A glycine, its backbone unshielded by any side chain, marked the binding site on the target, a transglycosylase SLT domain-containing protein from Callevirus.

Target sequence: MRLFILLSVVLFSVESHAADLDKIIEALKYIESNNNPDAIGDNGRSFGILQIQKACVKDVNRRFGTSYRHKDMFNVECAEEVFKLYATIGIERYLKKYGKSPTAEVIVRNHNGGVYQGYKIEATKGYYRKYKKVREKLDSRIN

Starting minibinder, 74 residues: MTYTERLIAEAKRLYREYIAEEEGKLRKFPNPKTERALRDHKALDIDAIDEFSDDGLESLIEGLRALIERIRAA

Predicted complex (target, then binder):
């Protein structure tokens, strides 16, 4: 008499966006501030390692019930959280409109041009090309 | 002075104060990362501040105050 092998079904966690977002964040820290958490850019309007503007922080707070201040964007962990939440607004809108998950291109272009129309704006194509070059350099590093 | 002129004056005052704080920190604790950060922040031409919008000036002032506070708390 032979025993049957029991197959267990493993439910995968929906972490793929977090993993993809971490790779995007790594490259954007380099692009936006050269990894400088104290950066101020865009004529005083953009703070921190990811160059986040006050309007982005307000949108995140309103949508998710958080209480970040714009100056909290000088804290790297706060900046990463706000980026992920803001990207989520765009991901959800893209899913609703097209019935499929956005690519990294959509997410990256939305960081440059805003979560509503960024991926459609011609000028954000150049930003994505820069992202791809930086991502290639980072992917070639074996640490 | 106009409101914009007051904002410009305050922003420039805070910028100079921030640079002095960074230089003082570097002088006490020499560090290649601090030297790079100071060089990057000095790349902002202080005269470019004259061209910022009121929203940009208000944001810059808020940011410089926060950065000075963080340096002094460290």
């Amino acid at each position: 008499m032979r025993l049957f092998i029991l197959l267990s079904v493993v439910l995968f966690s929906v972490e793929s966006h977090a993993a993809d977002l971490d790779k995007i964040i790594e490259a954007l820290k380099y692009i936006e501030s050269n990894n400088n958490p104290d950066a101020i850019g865009d004529n005083g309007r953009s703070f921190g390692i990811l160059q986040i503007q006050k309007a982005c922080v307000k949108d995140v707070n309103r949508r998710f019930g958080t209480s970040y201040r714009h100056k909290d964007m000088f804290n790297v962990e706060c900046a990463e959280e706000v980026f992920k939440l803001y990207a989520t607004i765009g991901i959800e809108r893209y899913l609703k409109k097209y019935g499929k998950s956005p690519t990294a291109e959509v997410i990256v272009r939305n960081h440059n041009g805003g979560v509503y129309q960024g991926y459609k704006i011609e000028a954000t194509k150049g930003y994505y090309r820069k992202y791809k070059k930086v991502r290639e350099k980072l992917d070639s590093r074996i640490n | 002075m106009t409101y914009t002129e007051r904002l410009i004056a305050e922003a420039k005052r805070l910028y100079r104060e921030y640079i002095a704080e960074e230089e003082g920190k570097l002088r006490k604790f020499p560090n290649p990362k601090t030297e790079r950060a100071l060089r990057d922040h000095k790349a902002l031409d202080i005269d470019a501040i004259d061209e910022f919008s009121d929203d940009g000036l208000e944001s810059l002032i808020e940011g410089l105050r926060a950065l000075i506070e963080r340096i002094r708390a460290a």

All structures were computed, and every verdict on binding came from a predicted interface rather than a measurement.

That glycine, the target's Gly44, lay in a loop and hydrogen-bonded to Ser59 and the Leu60 backbone in binder helix 4. Along this helix, Leu60, Leu64 and Leu67 covered target Ile40, while Glu62 paired with target Lys54. Each mutant was built on, and compared with, the best binder so far, the incumbent.

## Mutant 1

Glutamate in place of Arg36 and tyrosine in place of Gly63 were modeled together, and appeared to impair binding severely. Arg36 had grazed target Asn34, and Gly63 target Ile40, Phe47 and Phe74. No reliable pose emerged. The tyrosine may have lacked room, although the charge reversal could also have been responsible.

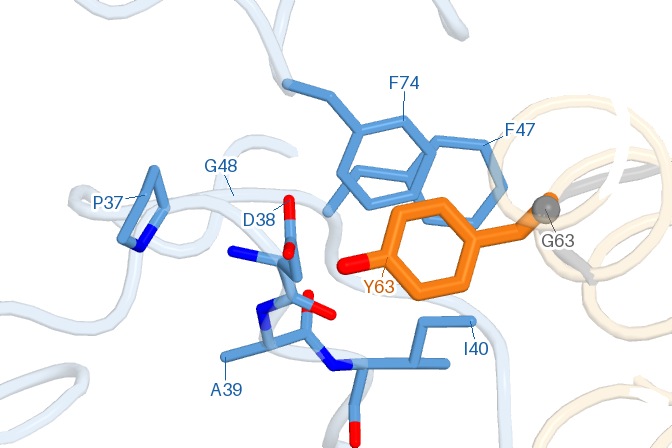
Tyrosine (orange) in place of Gly63 (gray), overlaid on the earlier pose near target Ile40, Phe47 and Phe74 (blue). Each close-up shows one of several predicted models, with close polar atoms joined by dashes; the text counts only contacts that most of the models share.

## Mutant 2

Carrying leucine in place of Arg70, the binder was predicted to be far weaker than the incumbent. Arg70, in helix 4, had rested against target Phe74, and the mutant could not be placed with confidence. Leucine perhaps lacked the reach and charge that suit arginine to an aromatic ring.

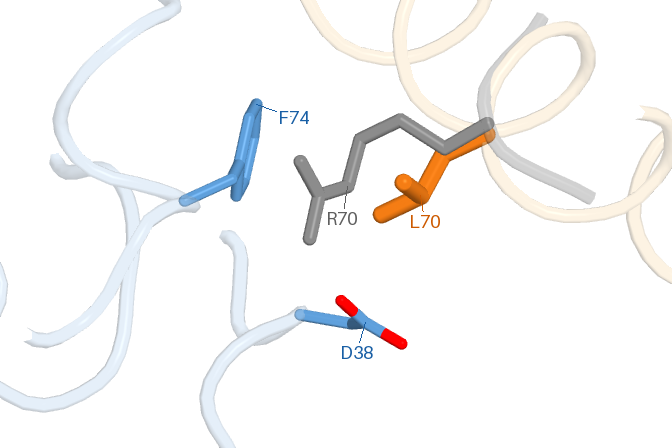
Leucine in place of Arg70, overlaid on the earlier pose near target Asp38 and Phe74.

## Mutant 3

The mutant with asparagine in place of His41 was expected to bind less avidly than the incumbent. From helix 2, histidine had hydrogen-bonded to target Asn36 and touched Asp38; asparagine bonded instead to the target backbone at Asp38 and Ile40. The binder shifted and lost both hydrogen bonds to target Gly44, plausibly a poor exchange.

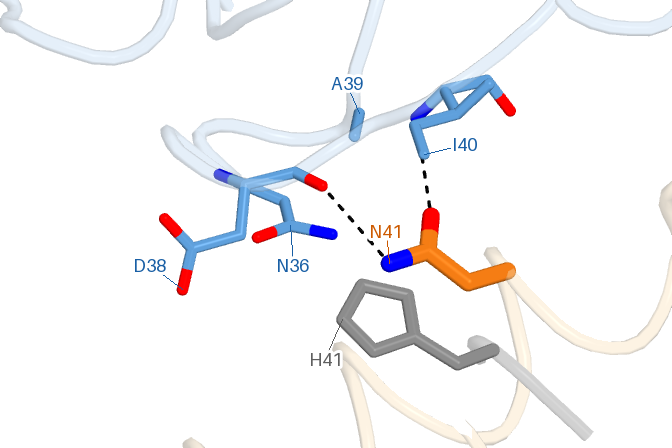
Asparagine in place of His41, with target Asn36, Asp38 and Ile40.

## Mutant 4

In the model, aspartate in place of Ser59 and phenylalanine in place of Leu60 appeared to enhance binding. Aspartate traded serine's hydrogen bond for contact with target Phe47 and a salt bridge to target Lys54. Phenylalanine preserved leucine's packing against target Ile40 and Gly44, along with the backbone bond. Either charge pairing or the larger hydrophobic surface could have helped, and both mutations were kept.

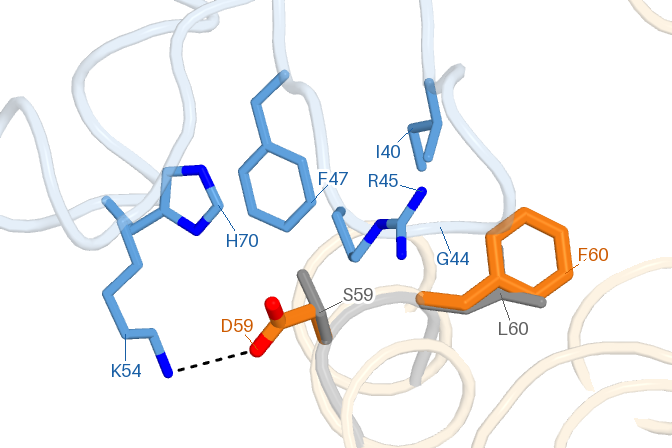
Aspartate in place of Ser59 and phenylalanine in place of Leu60, with target Ile40, Gly44, Phe47 and Lys54.

## Mutant 5

With tyrosine in place of His41 and tryptophan in place of Asp59, the binder was predicted to be much weaker. His41 had hydrogen-bonded to target Asn36 and Asp38, and Asp59 had paired with target Lys54. No credible pose remained, possibly because of the lost charge or either ring's bulk.

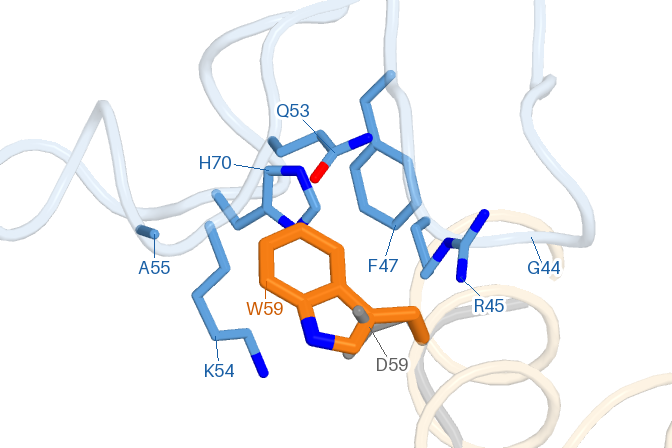
Tryptophan in place of Asp59, overlaid on the earlier pose near target Phe47 and Lys54.

## Mutant 6

The mutant with lysine in place of Tyr18 and serine in place of Asp40 was expected to bind more avidly, and became the incumbent. The old residues, in helices 1 and 2, had brushed target Asp38 and Asn34 respectively; neither replacement made a lasting contact. Binder Glu22 no longer sat near target Asp38, so reduced repulsion may have contributed.

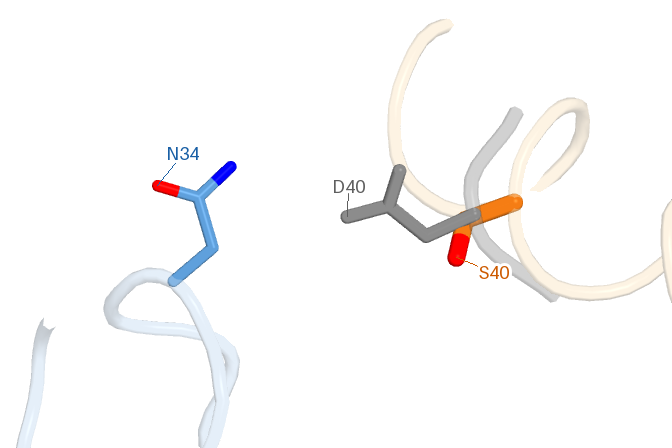
Serine in place of Asp40, with target Asn34.

## Mutant 7

Tyrosine in place of Glu69 appeared to leave modeled binding essentially unaffected, and was not retained. This helix 4 glutamate had only skimmed target Lys71, and tyrosine found no steady partner, suggesting a peripheral position.

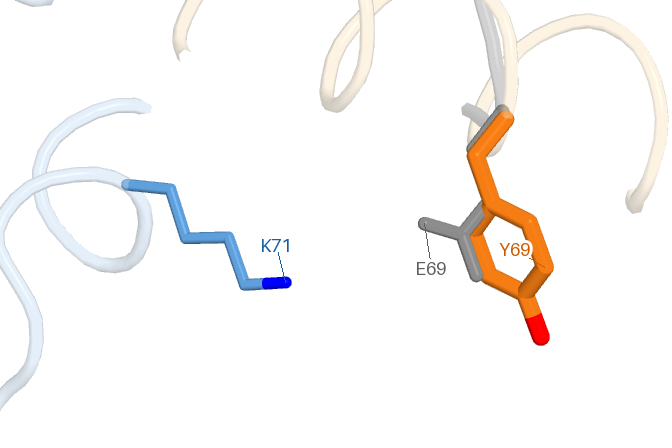
Tyrosine in place of Glu69, with target Lys71.

## Mutant 8

Carrying methionine in place of His41, the binder was predicted to be stronger, and replaced the incumbent. Histidine by then only grazed target Asn36 and Asp38, and methionine held no persistent contact, so the benefit was probably indirect. Binder Arg36 gained a hydrogen bond to the target's Asn35 backbone, Leu64 regained contact with target Ile40, and Arg70 left target Phe74 for a salt bridge with target Asp38.

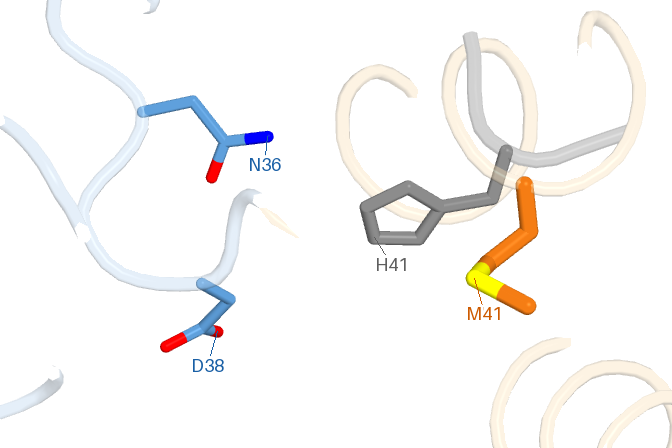
Methionine in place of His41, with target Asn36 and Asp38.

## Mutant 9

The mutant with asparagine in place of Phe60 and lysine in place of Leu67 was expected to bind far less avidly. Both original residues had covered target Ile40, with Leu67 also reaching target Asp38 and Phe74. No dependable pose was found, presumably because polar side chains suited this largely hydrophobic patch poorly.

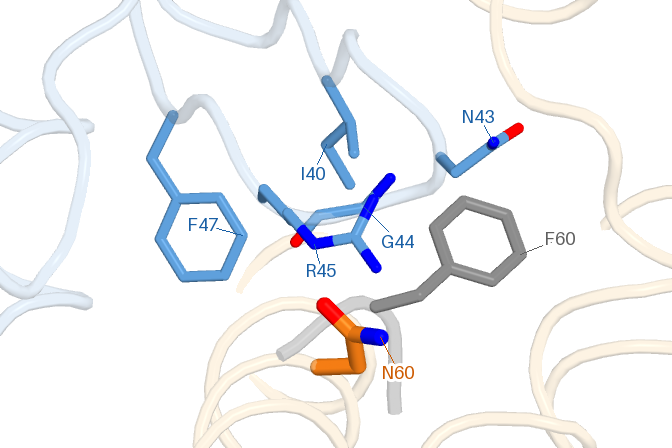
Asparagine in place of Phe60, with target Ile40 and Gly44.

## Mutant 10

Glutamine in place of Asp59 was modeled, and appeared to impair binding. Aspartate had touched target Arg45 and Phe47 and formed a salt bridge with target Lys54; neutral glutamine merely lay against Arg45 and Lys54. The backbone bond from Phe60 to target Gly44 also disappeared. The negative charge thus seemed to matter.

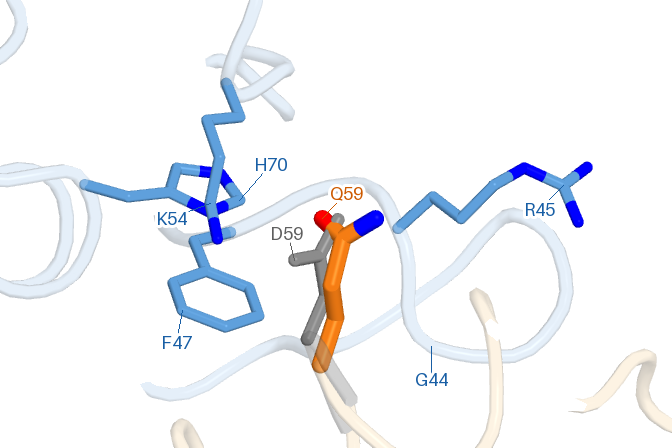
Glutamine in place of Asp59, with target Arg45, Phe47 and Lys54.

## Mutant 11

With alanine in place of Gly56 and valine in place of Ala66, the binder was predicted to be far weaker. Gly56 had skimmed the target's Gly44 loop, where alanine made no stable contact. Valine kept Ala66's contact with target Lys71 and added Phe74. The binder shifted, breaking Asp59's salt bridge and Phe60's backbone bond, as though extra bulk at either position displaced helix 4.

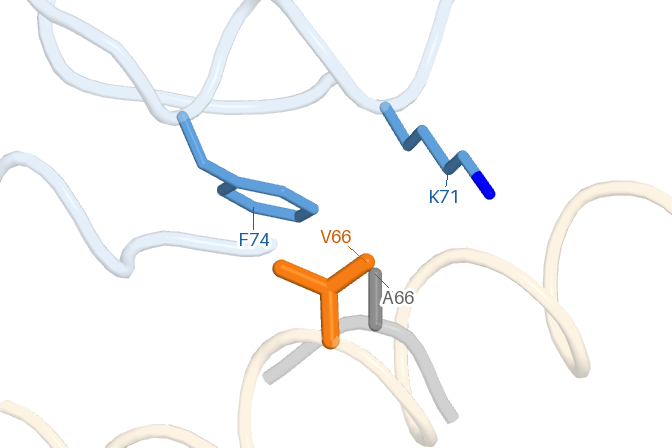
Valine in place of Ala66, with target Lys71 and Phe74.

## Mutant 12

The mutant with valine in place of Phe60 was expected to bind much less avidly. Valine retained the contacts with target Ile40 and Gly44, backbone bond included, although Arg36 lost its bond to target Asn35. The contacts hardly explained so large a drop; valine's smaller surface or poorer helix propensity might.

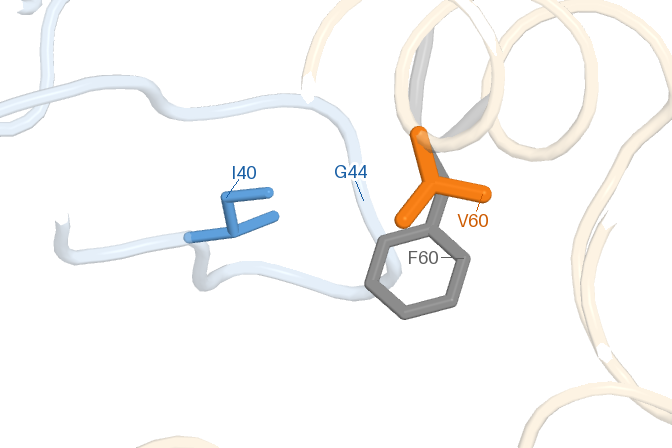
Valine in place of Phe60, with target Ile40 and Gly44.

## Mutant 13

When modeled, arginine in place of Lys33 appeared to leave binding about the same. The helix 2 lysine had lacked a regular partner, whereas arginine met target Pro37 and formed a salt bridge with target Asp38. These added contacts brought no evident advantage, and the incumbent stayed.

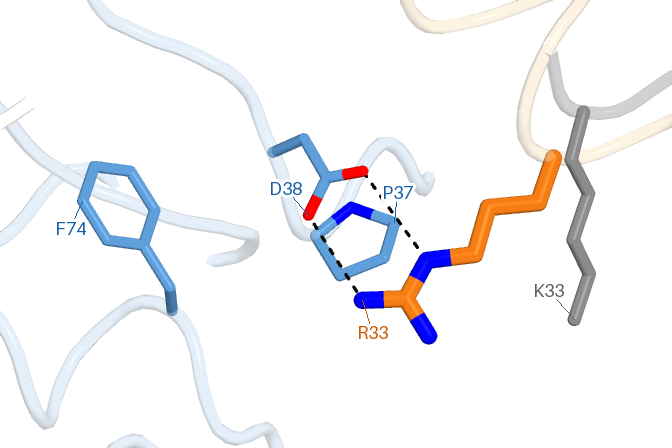
Arginine in place of Lys33, with target Pro37 and Asp38.

## Mutant 14

Carrying methionine in place of Phe52 and valine in place of Leu67, the binder was predicted to be far weaker. Phe52, in a loop, had lain against target Asn43 and Gly44, whereas methionine scarcely reached Asn43. Valine still touched target Asp38 and Phe74 but missed Ile40. Either loss of packing could have caused the accompanying shift, which broke Phe60's backbone bond and Glu62's salt bridge.

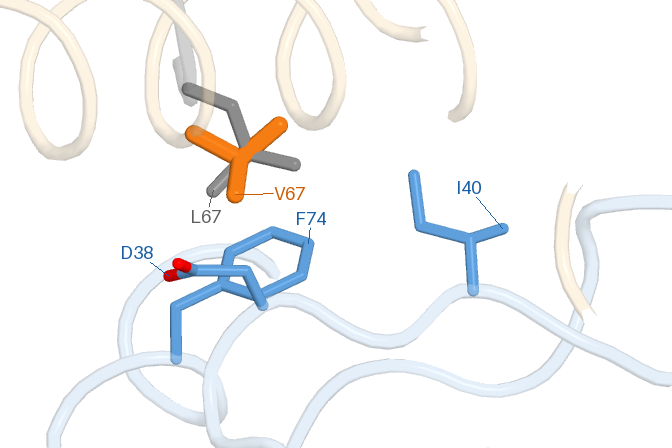
Valine in place of Leu67, with target Asp38, Ile40 and Phe74.

## Mutant 15

The mutant with alanine in place of both Asp59 and Arg70 was expected to bind far less avidly. These residues had formed salt bridges with target Lys54 and Asp38 respectively. No trustworthy pose was obtained, consistent with helix 4 losing two charged anchors, though their shares could not be separated.

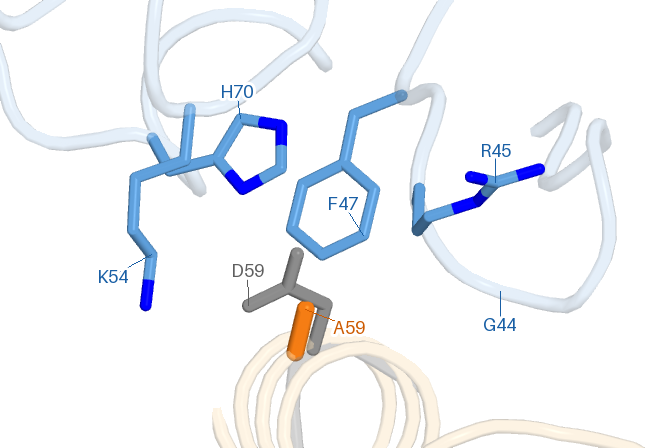
Alanine in place of Asp59, overlaid on the earlier pose near target Arg45, Phe47 and Lys54.

## Mutant 16

Glycine in place of Ala66 appeared to impair modeled binding severely. Alanine had nestled against target Lys71, while glycine made no consistent contact. Removing the methyl group probably sacrificed packing and may also have loosened helix 4.

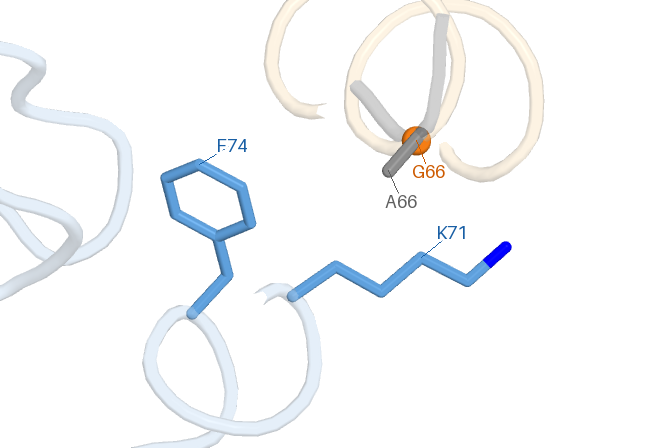
Glycine in place of Ala66, with target Lys71 and Phe74.

## The preferred design

Mutant 8 ranked best, with predicted binding far stronger than that of the starting design. It combined Lys18, Ser40, Met41, Asp59 and Phe60.

Final sequence: MTYTERLIAEAKRLYREKIAEEEGKLRKFPNPKTERALRSMKALDIDAIDEFSDDGLEDFIEGLRALIERIRAA

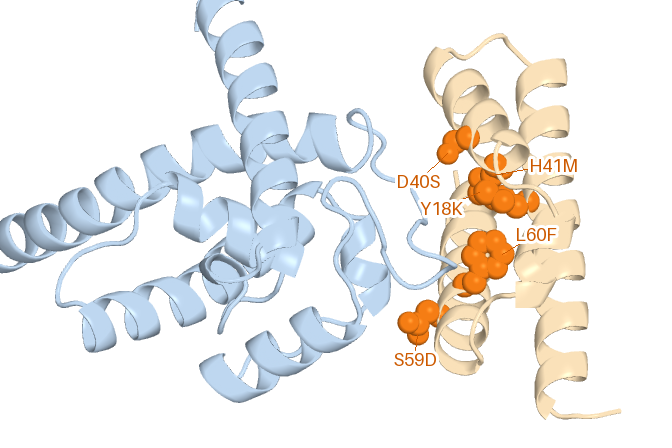
The final complex, with the target pale blue, the binder pale orange and side chains differing from the start as orange spheres.

The predictions favored an interface carried by binder helix 4, with large hydrophobic side chains at positions 60, 64 and 67 over target Ile40 and a backbone hydrogen bond from position 60 to target Gly44. Complementary charges flanked this core: acids at 59 and 62 for target Lys54, and arginine at 70 for target Asp38. Binder Phe52 and Arg36 added contacts with the target's loops, and methionine was preferred at 41 despite lacking a steady contact.

The predictions also favored alanine at 66 and, less certainly because they changed only in double mutants, glycines at 56 and 63. They argued against neutralizing Asp59 or Arg70, putting short or polar side chains at 60 or 67, and adding bulk where helix 4 lay close to the target.